The target is a ferrous iron transporter FeoA-like domain-containing protein from Butyricicoccus.

Target sequence: MTCCKSSLSQMPAGQQAVIGRIEVPETLAERLTALGILEGTTVKCLGAGPLGDPVAYEVRRTVIALRRADCMGIEVC

Starting nanobody, numbered sequentially: QVQLQESGGGLVQAGESLRLSCAASGGTFSRYADGWFRQAPGKEREFVASILWKSGTTYAMDFVKGRFTISRDNSKNTLYLQMNSLKPEDTAVYYCAAAMPIRRSKRVRLRRYWGQGTQVTVSS

Predicted structure:
Amino acid sequence: MTCCKSSLSQMPAGQQAVIGRIEVPETLAERLTALGILEGTTVKCLGAGPLGDPVAYEVRRTVIALRRADCMGIEVC
Amino acid sequence: QVQLQESGGGLVQAGESLRLSCAASGGTFSRYADGWFRQAPGKEREFVASILWKSGTTYAMDFVKGRFTISRDNSKNTLYLQMNSLKPEDTAVYYCAAAMPIRRSKRVRLRRYWGQGTQVTVSS
């Protein structure tokens, strides 16, 4: 399996990936760090809402919603 | 270069308490959040608790709720984990981690630093 340097925003629903480099707006950075979501964290895309944004992701038995613009700053492998 | 060193681990009996410390050194830096993780033999490292440096807001996983308290002392650049009512399943190597921002225009790149770990063993 090839580890791609793609963004979280490009994940199709149902796919799992490992978070790599994180470069996001400050408010999201605070939220991610408070939840222990760091480089190396496994994430699963659950799909987008009715308007295609935000996208739901599962992390450690919890669900977070992220806007696609914010996901562009989160690399996955 | 930031260096993190955990201390305070040891062998205790179920029901007892331990206080872990994590000292940061190696220069001046802005910190976003710090946290504790743990890793039991044969298991993946799991998140335990975190604290935001700016607001002091804390978050802890349900499996330690009411038993573990994360705190900090800004003057000593030190993070603490007070662990009460310890259970054998809390046996693990405990690691502190710091999330440090690198500001880039209107975005922040997070850089993560880990300590070496401190062993906590809880006998029944």
């Amino acid at each position: 399996m090839t580890c791609c340097k793609s963004s979280l925003s490009q994940m199709p629903a149902g796919q799992q990936a490992v978070i790599g480099r994180i470069e996001v707006p400050e408010t999201l950075a605070e939220r991610l760090t408070a939840l222990g979501i760091l480089e190396g964290t496994t994430v699963k895309c659950l799909g987008a809402g009715p308007l295609g944004d935000p996208v739901a992701y599962e992390v450690r038995r919890t669900v977070i919603a992220l806007r696609r613009a914010d996901c562009m700053g989160i690399e996955v492998c | 270069q930031v260096q993190l060193q955990e201390s305070g681990g040891g062998l205790v009996q179920a029901g007892e308490s331990l206080r872990l410390s994590c000292a940061a050194s190696g220069g001046t830096f802005s910190r976003y959040a710090d946290g504790w993780f743990r890793q039991a033999p044969g298991k993946e490292r799991e998140f335990v608790a975190s604290i935001l440096w700016k607001s002091g807001t804390t978050y802890a996983m349900d499996f330690v709720k009411g038993r573990f308290t994360i705190s900090r002392d800004n003057s000593k650049n030190t993070l603490y984990l007070q662990m009460n009512s310890l259970k054998p399943e809390d046996t693990a190597v405990y690691y502190c981690a710091a999330a440090m921002p690198i500001r880039r225009s209107k975005r922040v790149r997070l850089r993560r630093y880990w300590g070496q770990g401190t062993q906590v063993t809880v006998s029944s």

All structures and binding outcomes here are computed predictions, not measurements.

The first design swaps tyrosine 32 to phenylalanine in the nanobody's CDR1 loop and alanine 99 to valine in CDR3. Predicted binding is greatly improved. Phe32 gives up a hydrogen bond to the target's Glu26, but still lies against Glu26, Ala29 and Glu30 and now reaches Thr33. Val99 keeps alanine's contact with target Thr33 and adds Leu38. A snugger nonpolar fit around Thr33 may explain the gain, though neither swap can be credited alone. This becomes the working design.

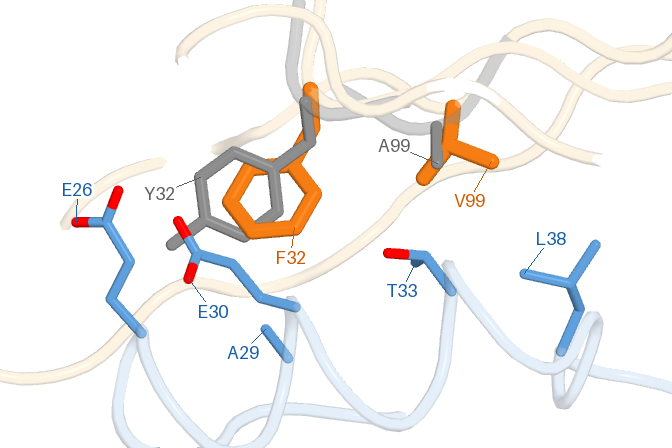
Tyrosine 32 to phenylalanine and alanine 99 to valine near target Glu26, Thr33 and Leu38, with old side chains gray, new ones orange and target residues blue. Throughout, dashed lines are the polar contacts of just the one model drawn; the discussion ignores those that don't recur across predictions.

Next come tyrosine 59 to lysine in CDR2 and valine 99 to aspartate. The modelled interaction gets much weaker, with no reliable placement of the nanobody. Tyr59 had rested on target Ala34, and Val99 on Thr33 and Leu38. Burying charges against such uncharged surfaces is probably costly, and the swaps are dropped.

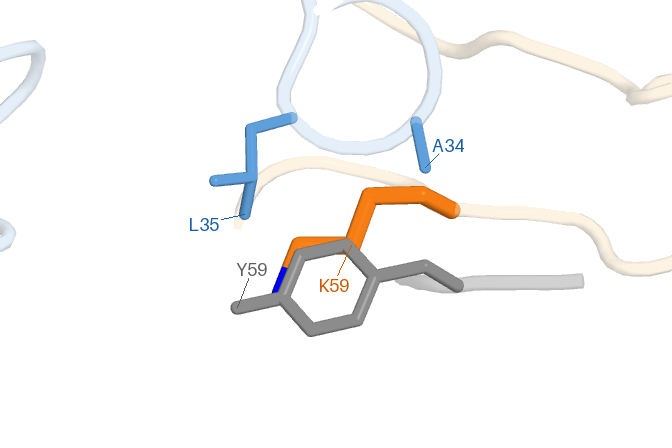
Tyrosine 59 to lysine, with target Ala34 and Leu35.

Changing phenylalanine 32 back to tyrosine, along with arginine 107 to lysine in CDR3, gives a far poorer predicted binder. Tyr32 hydrogen-bonds to the target's Glu26 side chain and the backbone of Glu26 and Glu30, while Lys107 stays beside Glu23 and Val24 but loses arginine's bond to the Glu23 backbone. New hydrogen bonds do not guarantee a gain, perhaps because polar groups must shed water to form them.

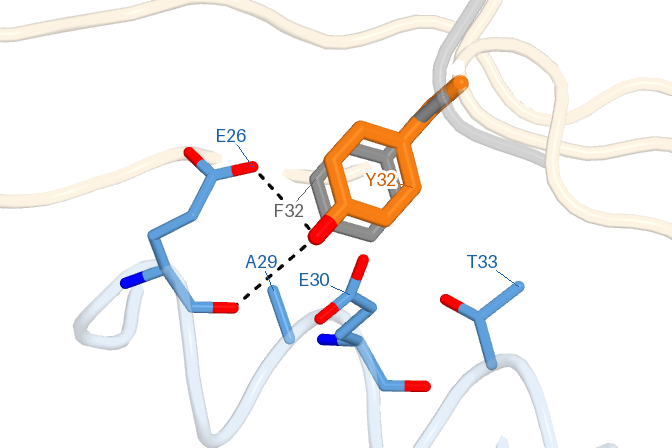
Phenylalanine 32 to tyrosine, with target Glu26, Ala29, Glu30 and Thr33.

The following design swaps phenylalanine 32 to leucine and, in CDR3, valine 108 to leucine and arginine 112 to leucine. It outperforms the working design in silico. Leu32 lets go of target Glu26 but holds Ala29, Glu30 and Thr33. Leu108 preserves the backbone pairing with target Val24 and extends to Ala29. Leu112 stays on target Leu38, giving up a hydrogen bond to the Glu39 backbone. Leucine plausibly suits the nonpolar Ala29 and Leu38, and all three swaps carry forward.

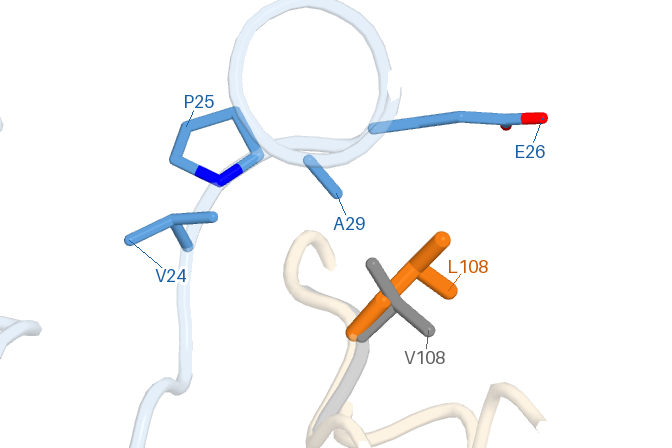
Valine 108 to leucine, with target Val24, Pro25, Glu26 and Ala29.

With lysine 54 to leucine in CDR2 and leucine 108 to tyrosine, predicted binding is sharply reduced. Lys54 only grazed target Glu30, and Leu54 makes no lasting contact. Tyr108 has the same partners as leucine, but the nanobody's Arg103 loses its salt bridge to target Glu26. The bulky ring may disturb that bridge, or the lysine's charge may have helped beside this acidic helix.

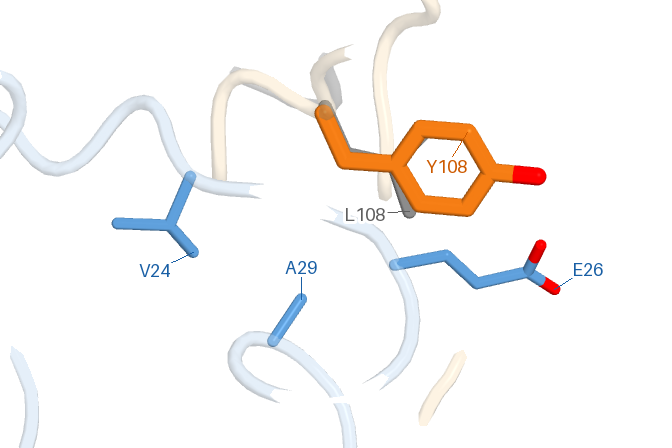
Leucine 108 to tyrosine, with target Val24, Glu26 and Ala29.

Swapping serine 50 to glycine in CDR2 and arginine 103 to glycine in CDR3 makes the modelled interaction far weaker. No dependable bound arrangement emerges. Glycine has no side chain to replace Ser50's hydrogen bond to the target's Ala34 backbone or Arg103's salt bridge to Glu26, and its flexibility may also loosen the loops.

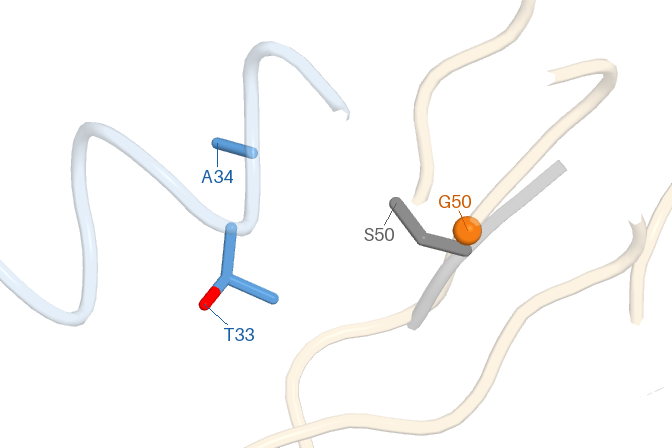
Serine 50 to glycine, with target Thr33 and Ala34.

Leucine 32 to histidine, paired with leucine 110 to threonine in CDR3, underperforms badly in silico. The nanobody's position again becomes uncertain. Leu32 had covered target Ala29, Glu30 and Thr33, while Leu110 touched Ile22 and Ala29 and paired with the Ile22 backbone. Threonine could in principle make that backbone bond, so the likelier problem is lost nonpolar packing.

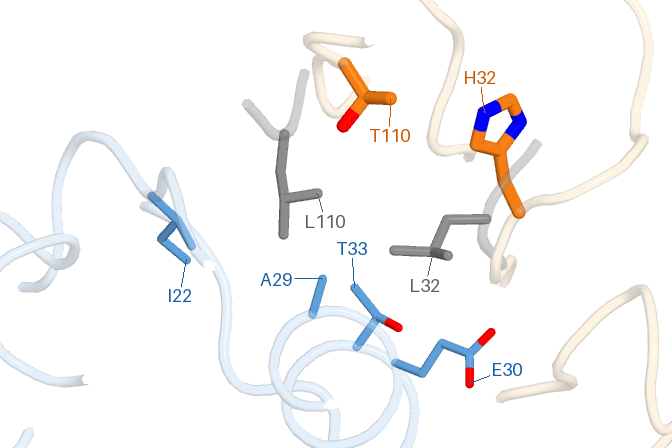
Leucine 110 to threonine and leucine 32 to histidine, overlaid on the earlier pose, with target Ile22, Ala29, Glu30 and Thr33.

After arginine 107 to serine and leucine 112 to methionine, predicted binding is reduced. Ser107 hydrogen-bonds to target Glu23, but lacks arginine's bond to that residue's backbone and its reach to Pro25. Met112 touches target Leu38 just as leucine did. The shorter, uncharged side chain at 107 is a reasonable suspect, although neither swap is tested alone.

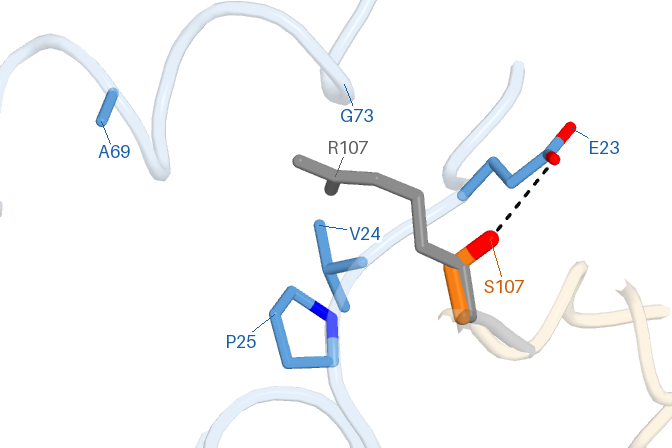
Arginine 107 to serine, with target Glu23, Val24, Pro25, Ala69 and Gly73.

Another design combines leucine 52 to serine in CDR2 with arginine 107 to tryptophan, and it is a much poorer predicted binder. Ser52 loses leucine's contact with target Ala34. Trp107 spreads over target Glu23, Val24, Pro25 and Gly73 but, like lysine and serine, misses the bond to the Glu23 backbone. The nanobody's Lys54 and Arg104 gain salt bridges, yet these apparently cannot offset thinner packing along the target helix.

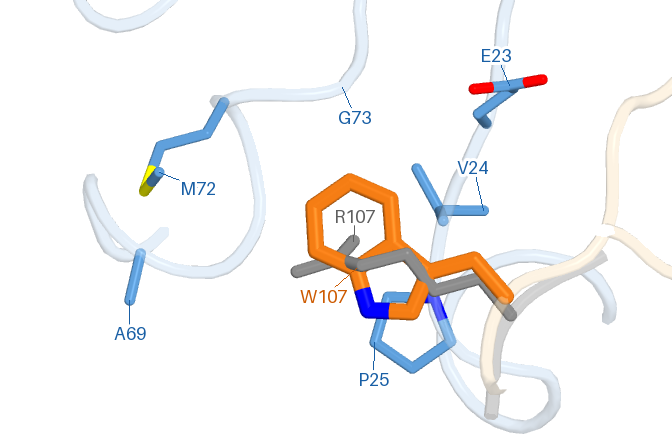
Arginine 107 to tryptophan, with target Glu23, Val24, Pro25 and Gly73.

Alanine 33 to serine in CDR1 arrives with valine 99 to tyrosine and arginine 109 to lysine in CDR3. The modelled interaction weakens greatly. The nanobody's Ser33 hydrogen-bonds to target Thr33, where alanine simply touched it, and Tyr99 keeps valine's partners. Lys109 stops packing against target Arg21 while remaining near its like charge. The contacts give no clear explanation, though tyrosine may crowd a site that fits valine.

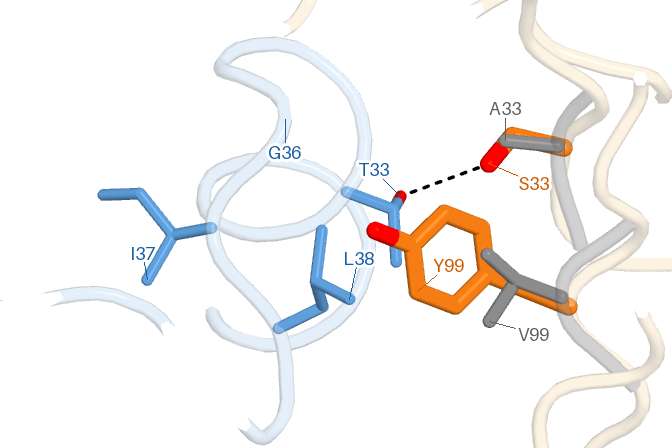
Valine 99 to tyrosine and alanine 33 to serine, with target Thr33, Gly36, Ile37 and Leu38.

With serine 50 to asparagine, tyrosine 59 to glutamine and leucine 112 to phenylalanine, predicted binding falls steeply. Asn50 hydrogen-bonds to the target's backbone at Thr33 instead of Ala34, Gln59 bonds to the Ala34 backbone, and Phe112 adds contact with Glu39. Neither amide packs against Ala34 as its predecessor did, suggesting that this helix end needs close cover as well as hydrogen bonds.

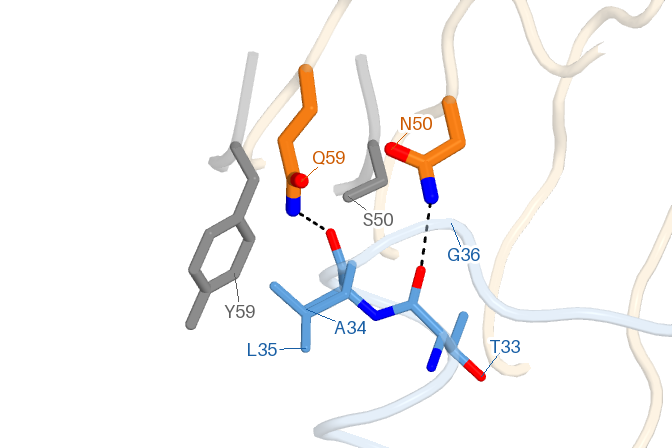
Serine 50 to asparagine and tyrosine 59 to glutamine, with target Thr33 through Gly36.

A design confined to CDR2 swaps serine 50 to threonine, leucine 52 to serine and tyrosine 59 to leucine. It underperforms in silico. Thr50 merely brushes the target and loses the backbone hydrogen bond, Ser52 makes no stable contact, and Leu59 sits on target Leu35 instead of Ala34. Once more, leaving Ala34 poorly covered seems costly.

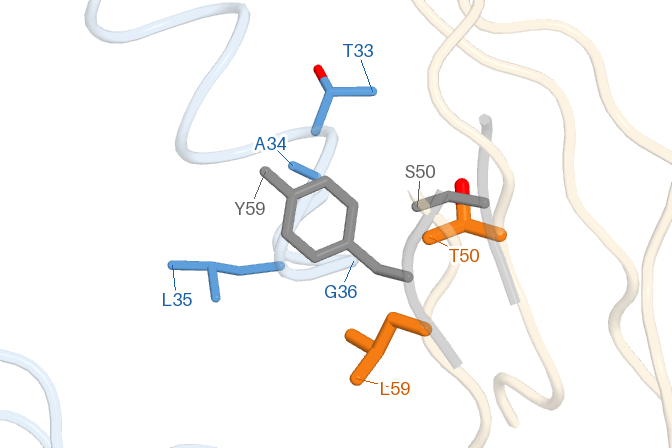
Serine 50 to threonine and tyrosine 59 to leucine, with target Thr33 through Gly36.

Valine 99 to phenylalanine and leucine 112 to phenylalanine together make a poorer predicted binder. Phe99 touches target Thr33 but no longer Leu38, while Phe112 stays on Leu38 and the nanobody's Trp114 joins it. As with tyrosine at 99, a ring may be too large for the space.

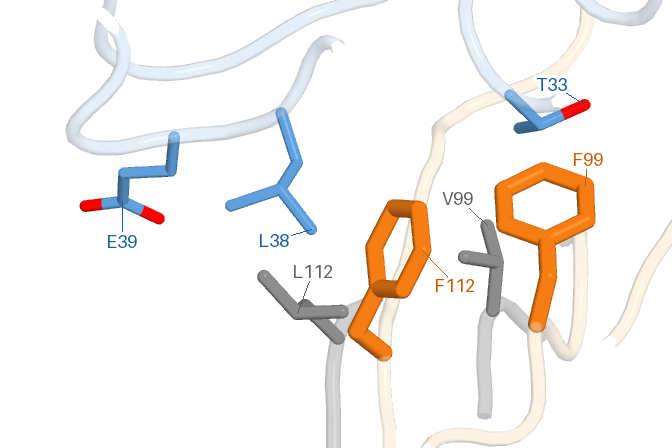
Valine 99 to phenylalanine and leucine 112 to phenylalanine, with target Thr33, Leu38 and Glu39.

Alanine 33 to serine returns, now with aspartate 34 to methionine, also in CDR1. Predicted binding is improved. Ser33 only skims target Thr33, and neither side chain at nanobody position 34 holds a contact with the target. Elsewhere, Phe37 picks up target Gly36, Leu52 reaches Thr33 and Leu112 reaches Glu39, while Leu32 leaves Ala29 and Glu30. The effect looks indirect, perhaps from methionine settling the nanobody's own fold. Both swaps join the working design.

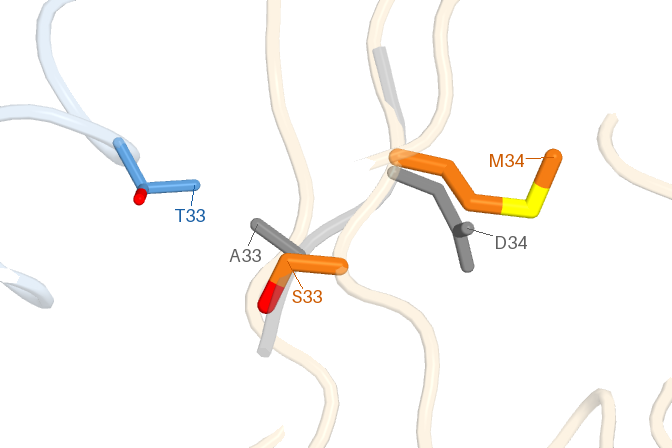
Alanine 33 to serine and aspartate 34 to methionine, with target Thr33.

When arginine 103 to asparagine accompanies leucine 112 to arginine, the modelled interaction gets weaker. Asn103 cannot replace the salt bridge to target Glu26 and makes no lasting contact. Arg112 recovers its hydrogen bond to the target's Glu39 backbone but gives up leucine's packing there. The missing bridge may matter, as it also vanished in earlier, weaker designs.

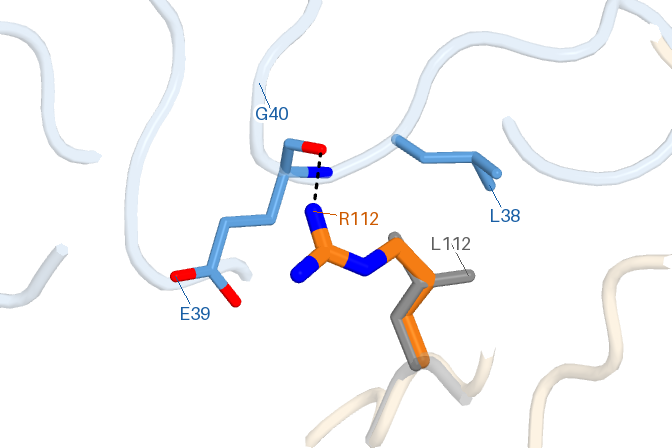
Leucine 112 to arginine, with target Leu38, Glu39 and Gly40.

Leucine 52 to arginine, tyrosine 59 to phenylalanine and, in CDR3, arginine 104 to threonine leave predicted binding greatly reduced. Arg52 keeps target Ala34 but loses Thr33, and Phe59 keeps Leu35 but loses Ala34. Thr104 gains a hydrogen bond to target Glu23, at the price of a positive charge beside it. Patchier cover of the helix end may again contribute.

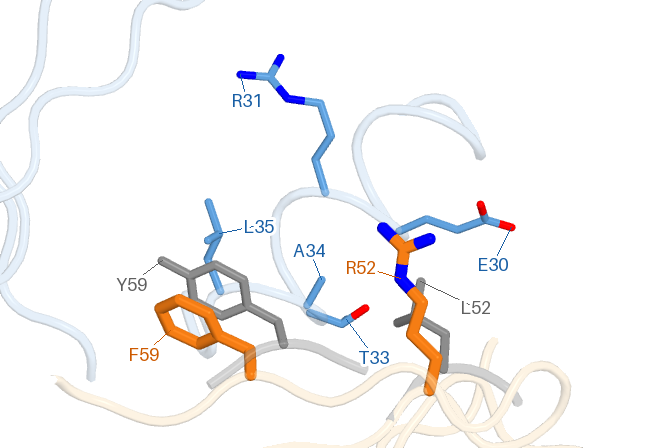
Leucine 52 to arginine and tyrosine 59 to phenylalanine, with target Glu30, Thr33, Ala34 and Leu35.

The best design overall, a far better predicted binder than the start, carries Leu32, Ser33, Met34, Val99, Leu108 and Leu112: QVQLQESGGGLVQAGESLRLSCAASGGTFSRLSMGWFRQAPGKEREFVASILWKSGTTYAMDFVKGRFTISRDNSKNTLYLQMNSLKPEDTAVYYCAAVMPIRRSKRLRLRLYWGQGTQVTVSS

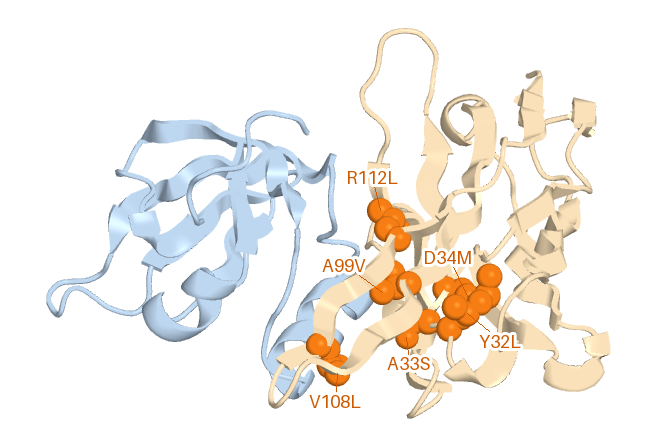
The final complex, with the target pale blue, the nanobody pale orange and the changed side chains as orange spheres.

Swaps always came in groups, so the lessons for individual positions are inferences. The predictions favor medium-sized nonpolar side chains on the target's uncharged patches: Val99 against Thr33 and Leu38, Leu112 against Leu38, and Leu108 and Leu110 around Ala29, with their backbones paired to Val24 and Ile22. At the target's helix end, they favor the nanobody's small Ser50 bonded to the Ala34 backbone, with Leu52 and Tyr59 alongside. Framework residues Phe37 and Phe47, never varied, cover the neighboring target Leu35, Gly36 and Leu38.

At the target's acidic edge, the predictions favor positive side chains, with Lys54 and Arg103 bridging to Glu26 and Arg107 holding the Glu23 backbone. Within CDR1, they lean toward leucine at 32 and the Ser33 and Met34 pair, despite little direct contact in the final model. They disfavor a charge at nanobody position 99, aromatic rings at 99, 108 or 112, and trading close packing for extra hydrogen bonds.